Client: The site I'm asking about is greasy in the middle and polar at the rim. Methionines, an isoleucine and prolines form the centre, a lysine and an arginine sit at the edges, and exposed backbone needs hydrogen-bonding partners. A binder has to satisfy all of that at once. The target is the copper homeostasis periplasmic binding protein CopC from Sphingomonadales, possibly one domain of it, and the binder is a 63-residue helical minibinder.
Target sequence: MKPFRYFAATTAVFGLAFALPAQAHPRLVSSSPVTAANAINVRIITLNFNESILPQMSGLEIIMTGIPGMAGHHPSMKVTGIKVAASADRKSLTARLPRRLSAGTYDVSWHAVGSDTHRVTGKVSFTAR
Starting binder: SEEALNALMFLMEASLYMEMSPEVKEYMAKLYKSLSPEQKKRFDEFAKKVKEEEAKEEKKKNQ

A model of the two together, with the target as the first chain:
Amino acid sequence: MKPFRYFAATTAVFGLAFALPAQAHPRLVSSSPVTAANAINVRIITLNFNESILPQMSGLEIIMTGIPGMAGHHPSMKVTGIKVAASADRKSLTARLPRRLSAGTYDVSWHAVGSDTHRVTGKVSFTAR
Amino acid sequence: SEEALNALMFLMEASLYMEMSPEVKEYMAKLYKSLSPEQKKRFDEFAKKVKEEEAKEEKKKNQ
Repeated sequence: MKPFRYFAATTAVFGLAFALPAQAHPRLVSSSPVTAANAINVRIITLNFNESILPQMSGLEIIMTGIPGMAGHHPSMKVTGIKVAASADRKSLTARLPRRLSAGTYDVSWHAVGSDTHRVTGKVSFTAR
Repeated sequence: SEEALNALMFLMEASLYMEMSPEVKEYMAKLYKSLSPEQKKRFDEFAKKVKEEEAKEEKKKNQ
């Protein structure tokens, strides 16, 4: 009887692990107004991020999504004349409005680019009075 | 209805500082058609005042 020998080939894989840069994703930490807030006399909107952002590649838009006293669906309206600036540490975006927001519901649609150039988007929703 | 008139007046005034899409303008036209003749007169007078304010704001921008 011939013994049968089986060779197990061990494949050594040289993994050049290109680690994805996990720490370079900006995330919204807080906002003013906070999401779901009932805010009064809104003239300034601030978004605070967990890390520095690139101001030239980051920004926000303010969309009115609802009119007080109107039930049902109606078209959204974009607020104009806002001025957006970053903080000195580049961890915040501040939007200054030309006037106080009219009563209604609003979405702040933001985008931020981190130091590794990844783009992230998000939204803050609140009610203005 | 008074609700439609109030909404239309709000939207007309908001046009001074919000971007109005063709969709919004169509919605406003729909609200206007739902108004009584008396409500249309009230809105037309209000809209005239809003347009006068828009003209003043345009002059300030051009200075």

Consultant: Keep one caution in view: the structures are models, and each mutation's effect is calculated from the modelled interface, not measured at the bench. Whether any of these designs really binds is unknown.

In the starting parent, helix 1 lays Ala7, Phe10 and Leu11 over the greasy centre. Tyr17 ends that helix, and the loop after it carries Met18, Glu19 and Met20. Helix 2 adds Glu23, Val24 and Tyr27 around the target's Pro75.

Client: Start with Tyr17His. Binder Tyr17 pairs its backbone with target Thr80, packs against Arg99 and hydrogen-bonds to Ser102. What does histidine do?

Consultant: There is no predicted change, so the parent stays. His17 keeps every one of those contacts. Histidine is also a polar aromatic, which probably lets it stand in for tyrosine here.

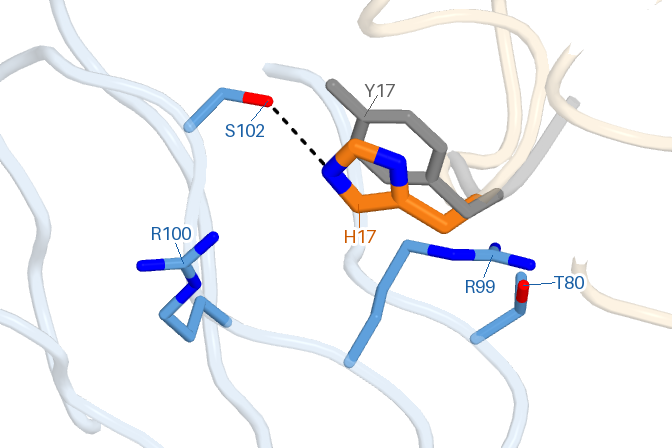
Tyr17His, with the old side chain in gray, the new one in orange and target residues Thr80, Arg99, Arg100 and Ser102 in blue. The close-ups each come from a single predicted structure, whose polar contacts are dashed; a bond that most other predictions lack is treated as absent in the text.

Client: Next door in the loop is Glu19, whose backbone pairs with target Lys78 while its side chain lies against that lysine. What about Glu19Met?

Consultant: That is a predicted loss, and the parent is kept. The model finds no reliable placement for the variant, so its new contacts can't be read. A likely factor is the loss of a negative charge beside a positive lysine.

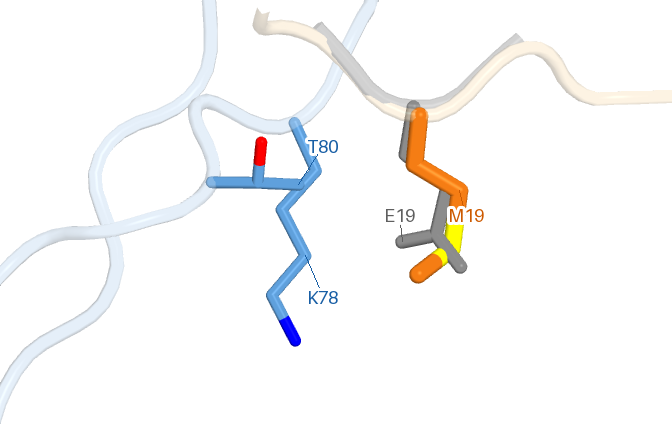
Glu19Met, shown with target residues Lys78 and Thr80.

Client: Ala7, on helix 1, touches target Met70. Suppose the mutation is Ala7Gln?

Consultant: The prediction is level with the parent, which carries on unchanged. Gln7 has no lasting contact with the target, and two contacts elsewhere go too: Glu19 with Lys78, and Tyr27 with Pro75. The contacts alone would suggest a loss, so they don't explain the tie.

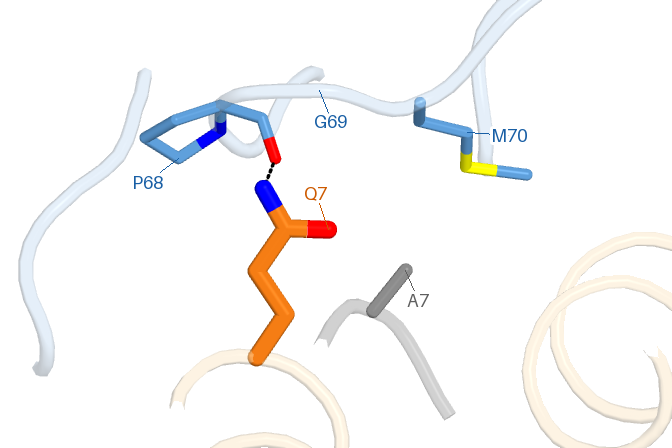
Ala7Gln, shown with target residues Pro68, Gly69 and Met70.

Client: Back to Glu19 and its lysine neighbour. Does an aromatic work there, as Glu19Tyr?

Consultant: It's another predicted loss, and the parent stands. Again the modelled pose is too uncertain to list contacts. Tyrosine is polar but uncharged, so the same inference holds as for methionine: Lys78 seems to favour an acid opposite it.

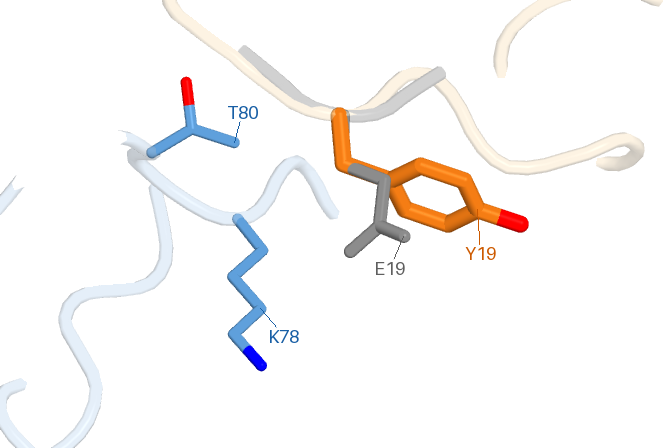
Glu19Tyr, shown with target residues Lys78 and Thr80.

Client: Now three together: Asn6Gln/Leu11Met/Met18Phe. Asn6 has no lasting target contact. Leu11 packs on Ile67 and Met77, and Met18 reaches Met64, Met77, Lys78, Val79 and Tyr106.

Consultant: The triple variant is a predicted loss, so the parent is retained. No trustworthy pose emerges, and nothing here says which of the three mutations is responsible.

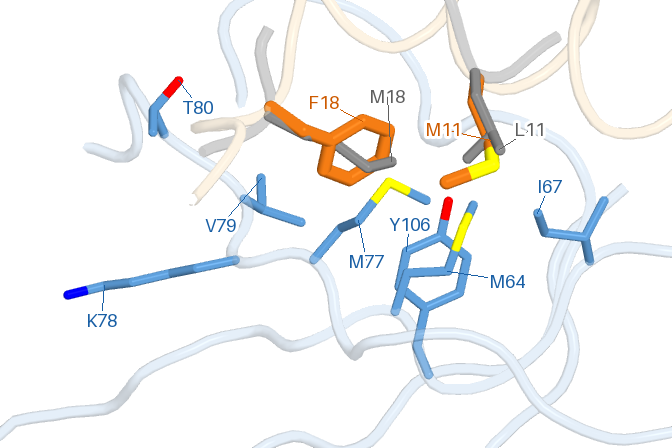
Met18Phe and Leu11Met, shown with target residues Met64, Ile67, Met77, Lys78, Val79, Thr80 and Tyr106.

Client: Then take Met18 by itself, with those same five target neighbours. How does Met18Ile fare?

Consultant: Isoleucine brings a predicted loss, and the parent remains. The variant's contacts can't be read with confidence. Isoleucine is just as greasy but shorter and branched, so the pocket may need methionine's length and flexibility.

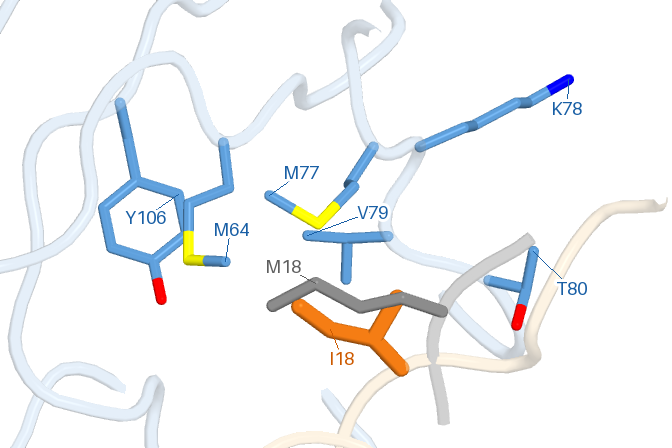
Met18Ile, shown with target residues Met64, Met77, Lys78, Val79, Thr80 and Tyr106.

Client: On helix 2, Tyr27 lies against target Met70, His74 and Pro75. Would Tyr27Leu hold that surface?

Consultant: No change is predicted, and the parent is not replaced. Leu27 keeps only Met70, giving up His74 and Pro75. A greasy side chain on the methionine may be enough to hold the balance.

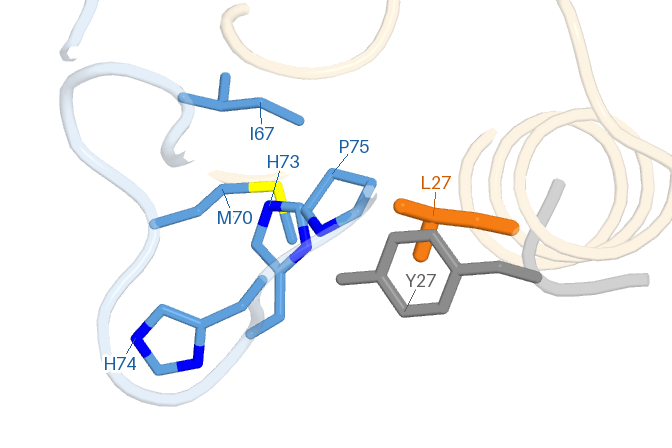
Tyr27Leu, shown with target residues Ile67, Met70, His73, His74 and Pro75.

Client: Another triple: Phe10Leu/Leu11Pro/Tyr27Asp. Phe10 covers Met64, Ile67, Pro68 and Ser102; Leu11 covers Ile67 and Met77; Tyr27 covers Met70, His74 and Pro75.

Consultant: A loss is predicted, and the parent goes forward as before. The model gives no dependable interface. Proline inside a helix and an acid on a greasy patch are both plausible liabilities, but the blame can't be divided.

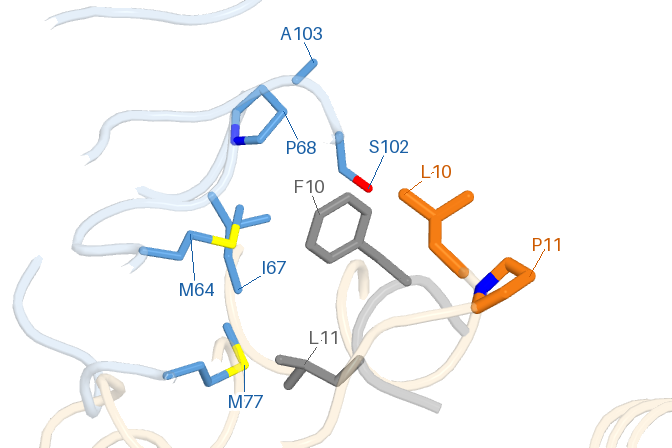
Phe10Leu and Leu11Pro, with the variant laid onto the earlier design's pose, shown with target residues Met64, Ile67, Pro68, Met77, Ser102 and Ala103.

Client: What of Glu3Asn/Phe10Tyr/Met18Phe? Glu3 only grazes Gly69, Met70 and Ala71, while Phe10 and Met18 have the broad contacts already described.

Consultant: This combination is a predicted loss too, leaving the parent in place. Its pose is unreliable, so the cause stays open, and none of the three mutations can be judged from this result.

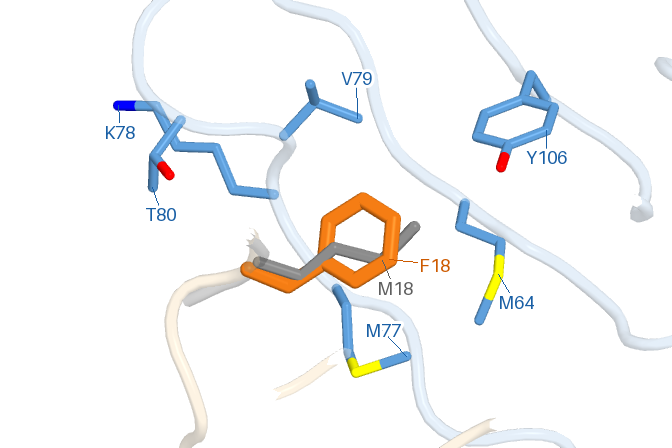
Met18Phe, shown with target residues Met64, Met77, Lys78, Val79, Thr80 and Tyr106.

Client: Glu3 alone, then, at the fringe near Gly69, Met70 and Ala71. Does shortening it, Glu3Asp, matter?

Consultant: The computed result is a draw, and the parent continues. Asp3 still only skims Gly69 and Met70. The charge is unchanged and the contact was marginal to begin with, which probably explains the indifference.

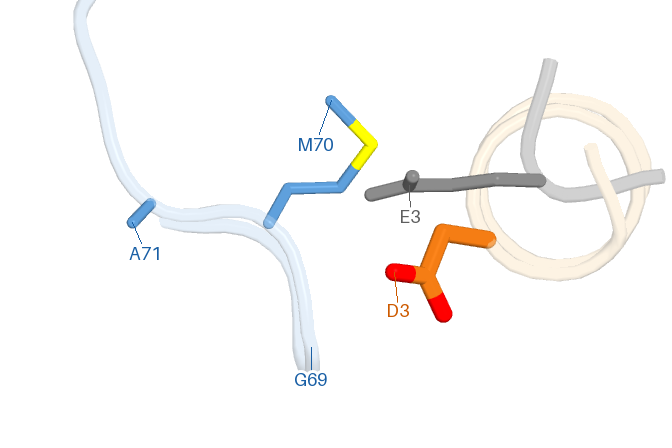
Glu3Asp, shown with target residues Gly69, Met70 and Ala71.

Client: Consider Tyr17Phe/Met18Leu/Met20Leu. Tyr17 has its Thr80, Arg99 and Ser102 contacts, Met18 its five neighbours, and Met20 packs on Met77.

Consultant: The forecast is a loss, with the parent kept. No clear pose is available. Phenylalanine can't make tyrosine's side-chain hydrogen bond, which may contribute, but three changes at once prevent any firm assignment.

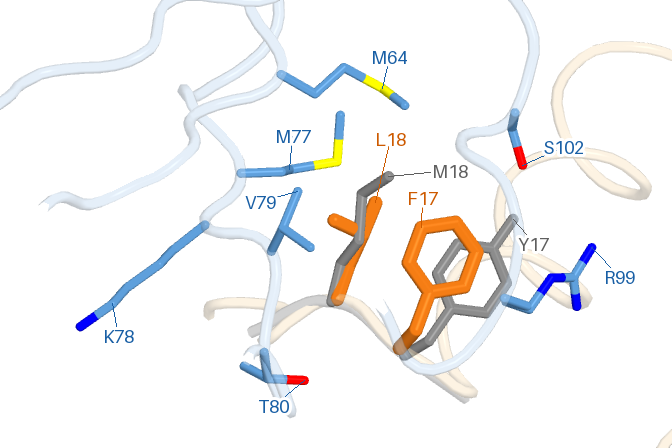
Tyr17Phe and Met18Leu, shown with target residues Met64, Met77, Lys78, Val79, Thr80, Arg99 and Ser102.

Client: And Glu3Ala/Phe10Thr/Met18Glu? That touches the marginal Glu3 and both of the large greasy contacts, Phe10 and Met18.

Consultant: It comes out as a predicted loss, and the parent holds. The variant has no well-defined interface. Swapping two greasy side chains for polar ones on a greasy surface is a reasonable suspect, though the mutations aren't separated.

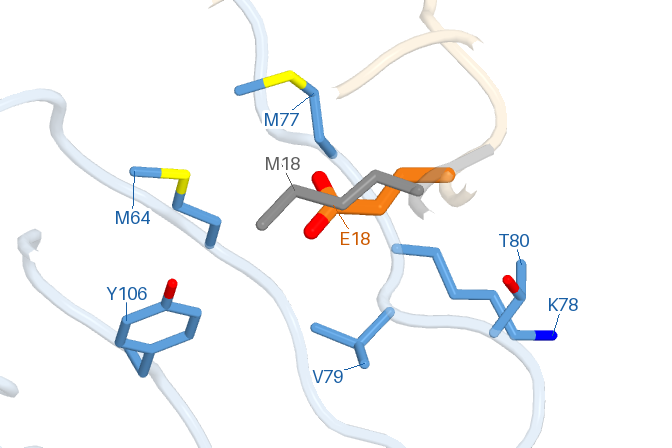
Met18Glu, with the variant laid onto the earlier design's pose, shown with target residues Met64, Met77, Lys78, Val79, Thr80 and Tyr106.

Client: Phe10 hasn't been examined alone. It packs on Met64, Ile67, Pro68 and Ser102. What does Phe10Tyr do in isolation?

Consultant: It gives a large predicted gain and becomes the new parent. Tyr10 keeps all four contacts and adds a hydrogen bond to the backbone of target Ala103. Nearby, binder Ala14 now reaches Met77 while Leu11 lets go of it. The likely reason is that tyrosine keeps the aromatic ring and adds a polar group that finds a partner.

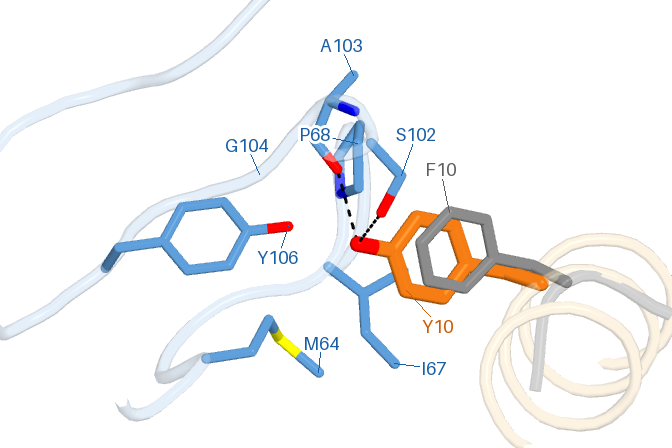
Phe10Tyr, shown with target residues Met64, Ile67, Pro68, Ser102, Ala103, Gly104 and Tyr106.

Client: With Tyr10 in the parent, return to Ala7 on Met70. Is Ala7Pro tolerated?

Consultant: A large loss is predicted, so the Tyr10 parent stays. Pro7 still touches Met70, and Glu19 gains Thr80, but Ala14 loses Met77. The direct contact survives, so the trouble is probably in the helix, which proline tends to disrupt.

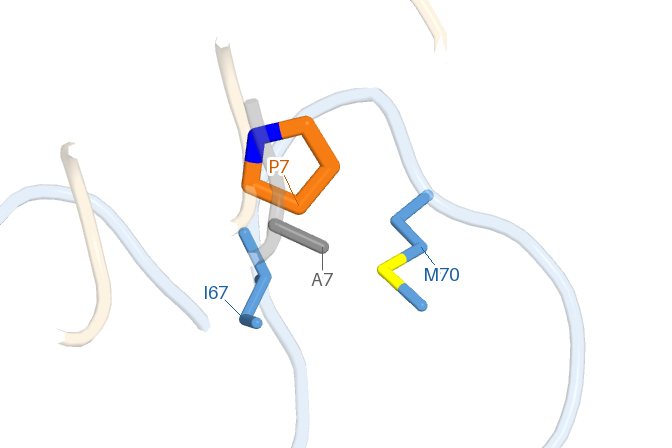
Ala7Pro, shown with target residues Ile67 and Met70.

Client: Leu11 now packs only on Ile67. What happens with Leu11Phe?

Consultant: This is a predicted gain, and the variant becomes the parent. Phe11 covers Ile67, His74 and Met77, and Tyr17 picks up Val79, Pro98 and Leu101. A larger greasy side chain probably covers more of this surface.

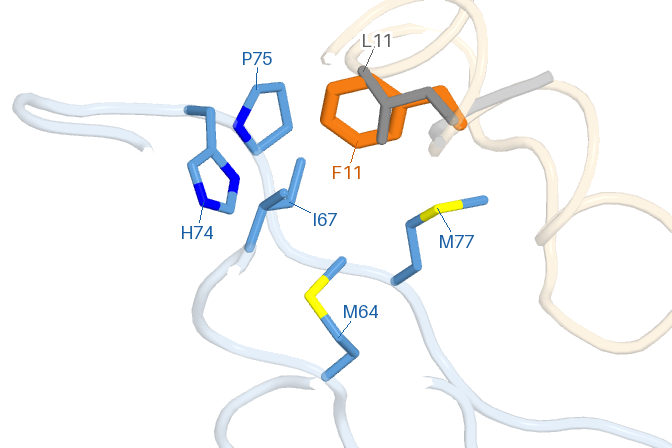
Leu11Phe, shown with target residues Met64, Ile67, His74, Pro75 and Met77.

Client: From there, take Phe11Ile/Tyr17Gln/Tyr27Phe. Phe11 has the three contacts just named, and Tyr27 has Met70, His74 and Pro75. Tyr17 packs on Val79, Pro98, Arg99 and Leu101, pairs with Thr80 and hydrogen-bonds to Ser102.

Consultant: Together they bring a further predicted gain, and this variant is the parent from here on. Ile11 keeps Ile67 and Met77 but drops His74. Gln17 keeps the Thr80 pairing and Arg99, and its side chain hydrogen-bonds to the backbone of Arg100 and Ser102. Phe27 retains all of Tyr27's contacts. Glutamine's polar end may suit the exposed backbone, but the gain belongs to the set, not to any one member.

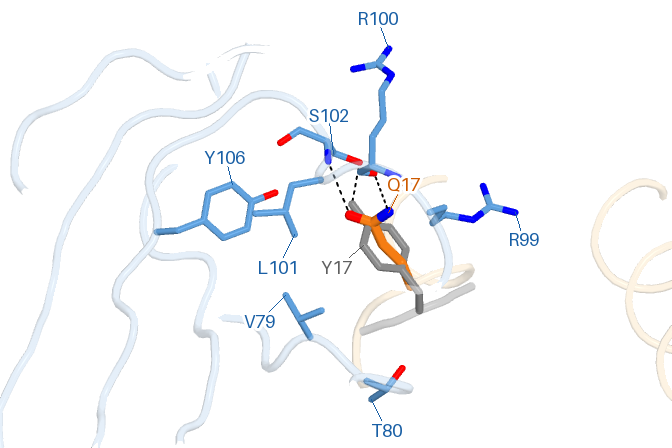
Tyr17Gln, shown with target residues Val79, Thr80, Arg99, Arg100, Leu101, Ser102 and Tyr106.

Client: Now Glu3Tyr/Tyr10Phe/Met18Phe on that parent. Glu3 just grazes Gly69. Tyr10 packs on Met64, Ile67, Pro68, Ser102 and Ala103, with its hydrogen bond to Ala103's backbone. Met18 still has its five neighbours.

Consultant: The prediction is a large loss, and the parent is unchanged. Phe10 keeps the packing but not the hydrogen bond, Phe18 loses Lys78, and Tyr3 still only grazes Gly69. Elsewhere Gln17 gains Leu101 and Ala14 loses Met77. The missing hydrogen bond probably counts, though its share can't be separated out.

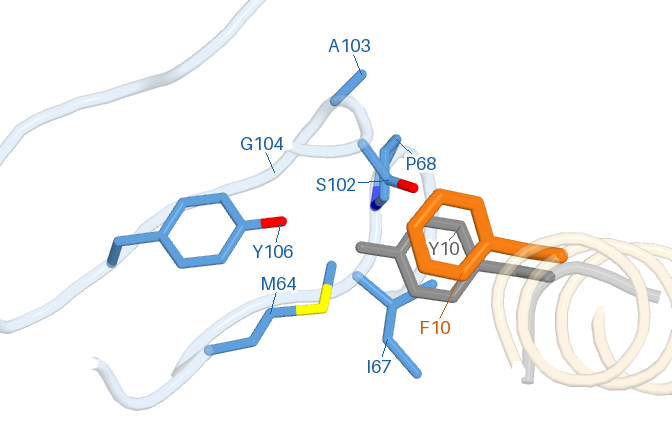
Tyr10Phe, shown with target residues Met64, Ile67, Pro68, Ser102, Ala103, Gly104 and Tyr106.

Client: Met18 once more, alone in this parent and with the same five contacts. Is Met18Leu close enough?

Consultant: No, it is a predicted loss, and the parent persists. Leu18 holds Met64, Met77 and Val79 but misses Lys78 and Tyr106. Glu19 gains Lys78, while Tyr10 loses Met64, Ala14 loses Met77 and Gln17 loses Arg99. Leucine is greasy but shorter, so it probably can't span the same surface.

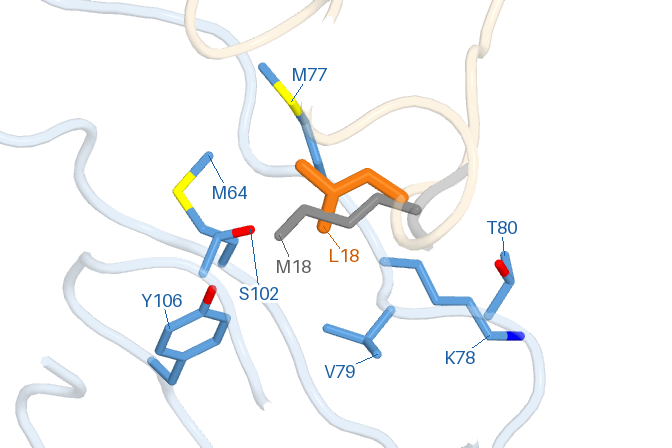
Met18Leu, shown with target residues Met64, Met77, Lys78, Val79, Thr80, Ser102 and Tyr106.

Client: And Phe27, which sits on Met70, His74 and Pro75? Does the bigger ring of Phe27Trp help?

Consultant: A loss is predicted, and the parent is retained. Trp27 keeps all three contacts and adds Ile67, yet Tyr10 loses Met64 and Ala14 loses Met77. The extra bulk may be disturbing its neighbours.

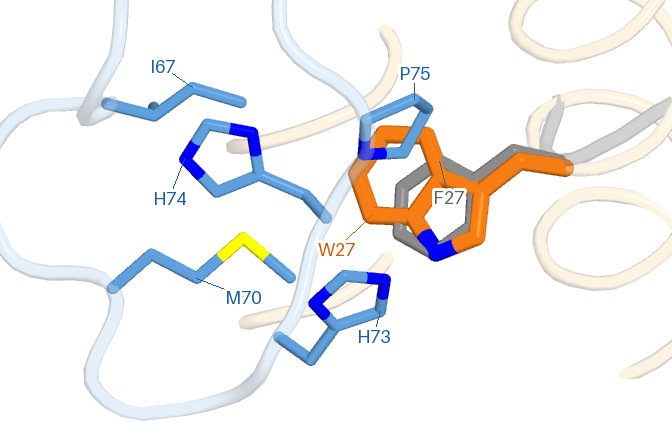
Phe27Trp, shown with target residues Ile67, Met70, His73, His74 and Pro75.

Client: So which design finishes on top?

Consultant: The parent carrying Phe10Tyr, Leu11Ile, Tyr17Gln and Tyr27Phe relative to the start, with a large predicted gain over it. Its modelled interface also has Leu16 packing on target Arg99 and Glu57, on helix 3, forming a salt bridge with that arginine.
Final binder: SEEALNALMYIMEASLQMEMSPEVKEFMAKLYKSLSPEQKKRFDEFAKKVKEEEAKEEKKKNQ

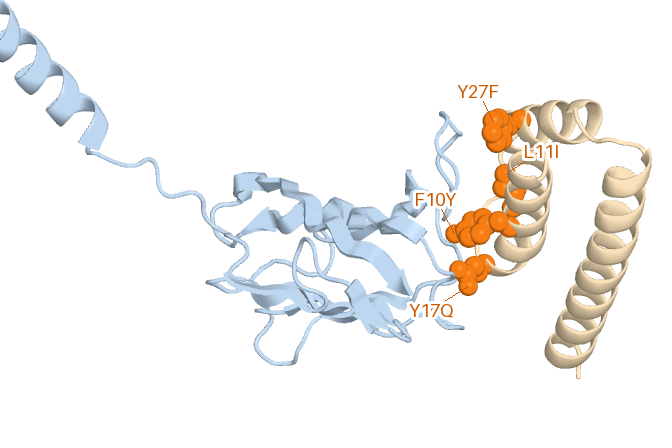
The whole final complex, with the target in pale blue, the binder in pale orange and the side chains that differ from the start as orange spheres.

Client: What, then, does this target want from a binder?

Consultant: The predictions favor a greasy helical face with a few well-placed polar groups. At position 10 they favor tyrosine, an aromatic that covers Met64, Ile67 and Pro68 while hydrogen-bonding to Ala103's backbone. At 18 they favor methionine: isoleucine and leucine each lose alone, and phenylalanine and glutamate appear only in losing combinations.

At 19, keep glutamate beside Lys78, since both uncharged replacements lose. Position 11 wants a greasy side chain over Ile67 and Met77. Phenylalanine gains there alone, and isoleucine sits in a winning set, so their ranking is unsettled. Position 17 suits a polar side chain near Ser102 and the neighbouring backbone. Histidine matches tyrosine, and glutamine is promising but untested alone.

Position 27 takes a mid-sized greasy or aromatic residue over Met70, while tryptophan appears too large. Position 7 tolerates glutamine but not proline, so keep the helix intact. Position 3 looks marginal, at least for aspartate. Above all, avoid trading Met18 or Glu19 for something merely similar in greasiness or size, and avoid giving up a hydrogen bond just to keep the packing.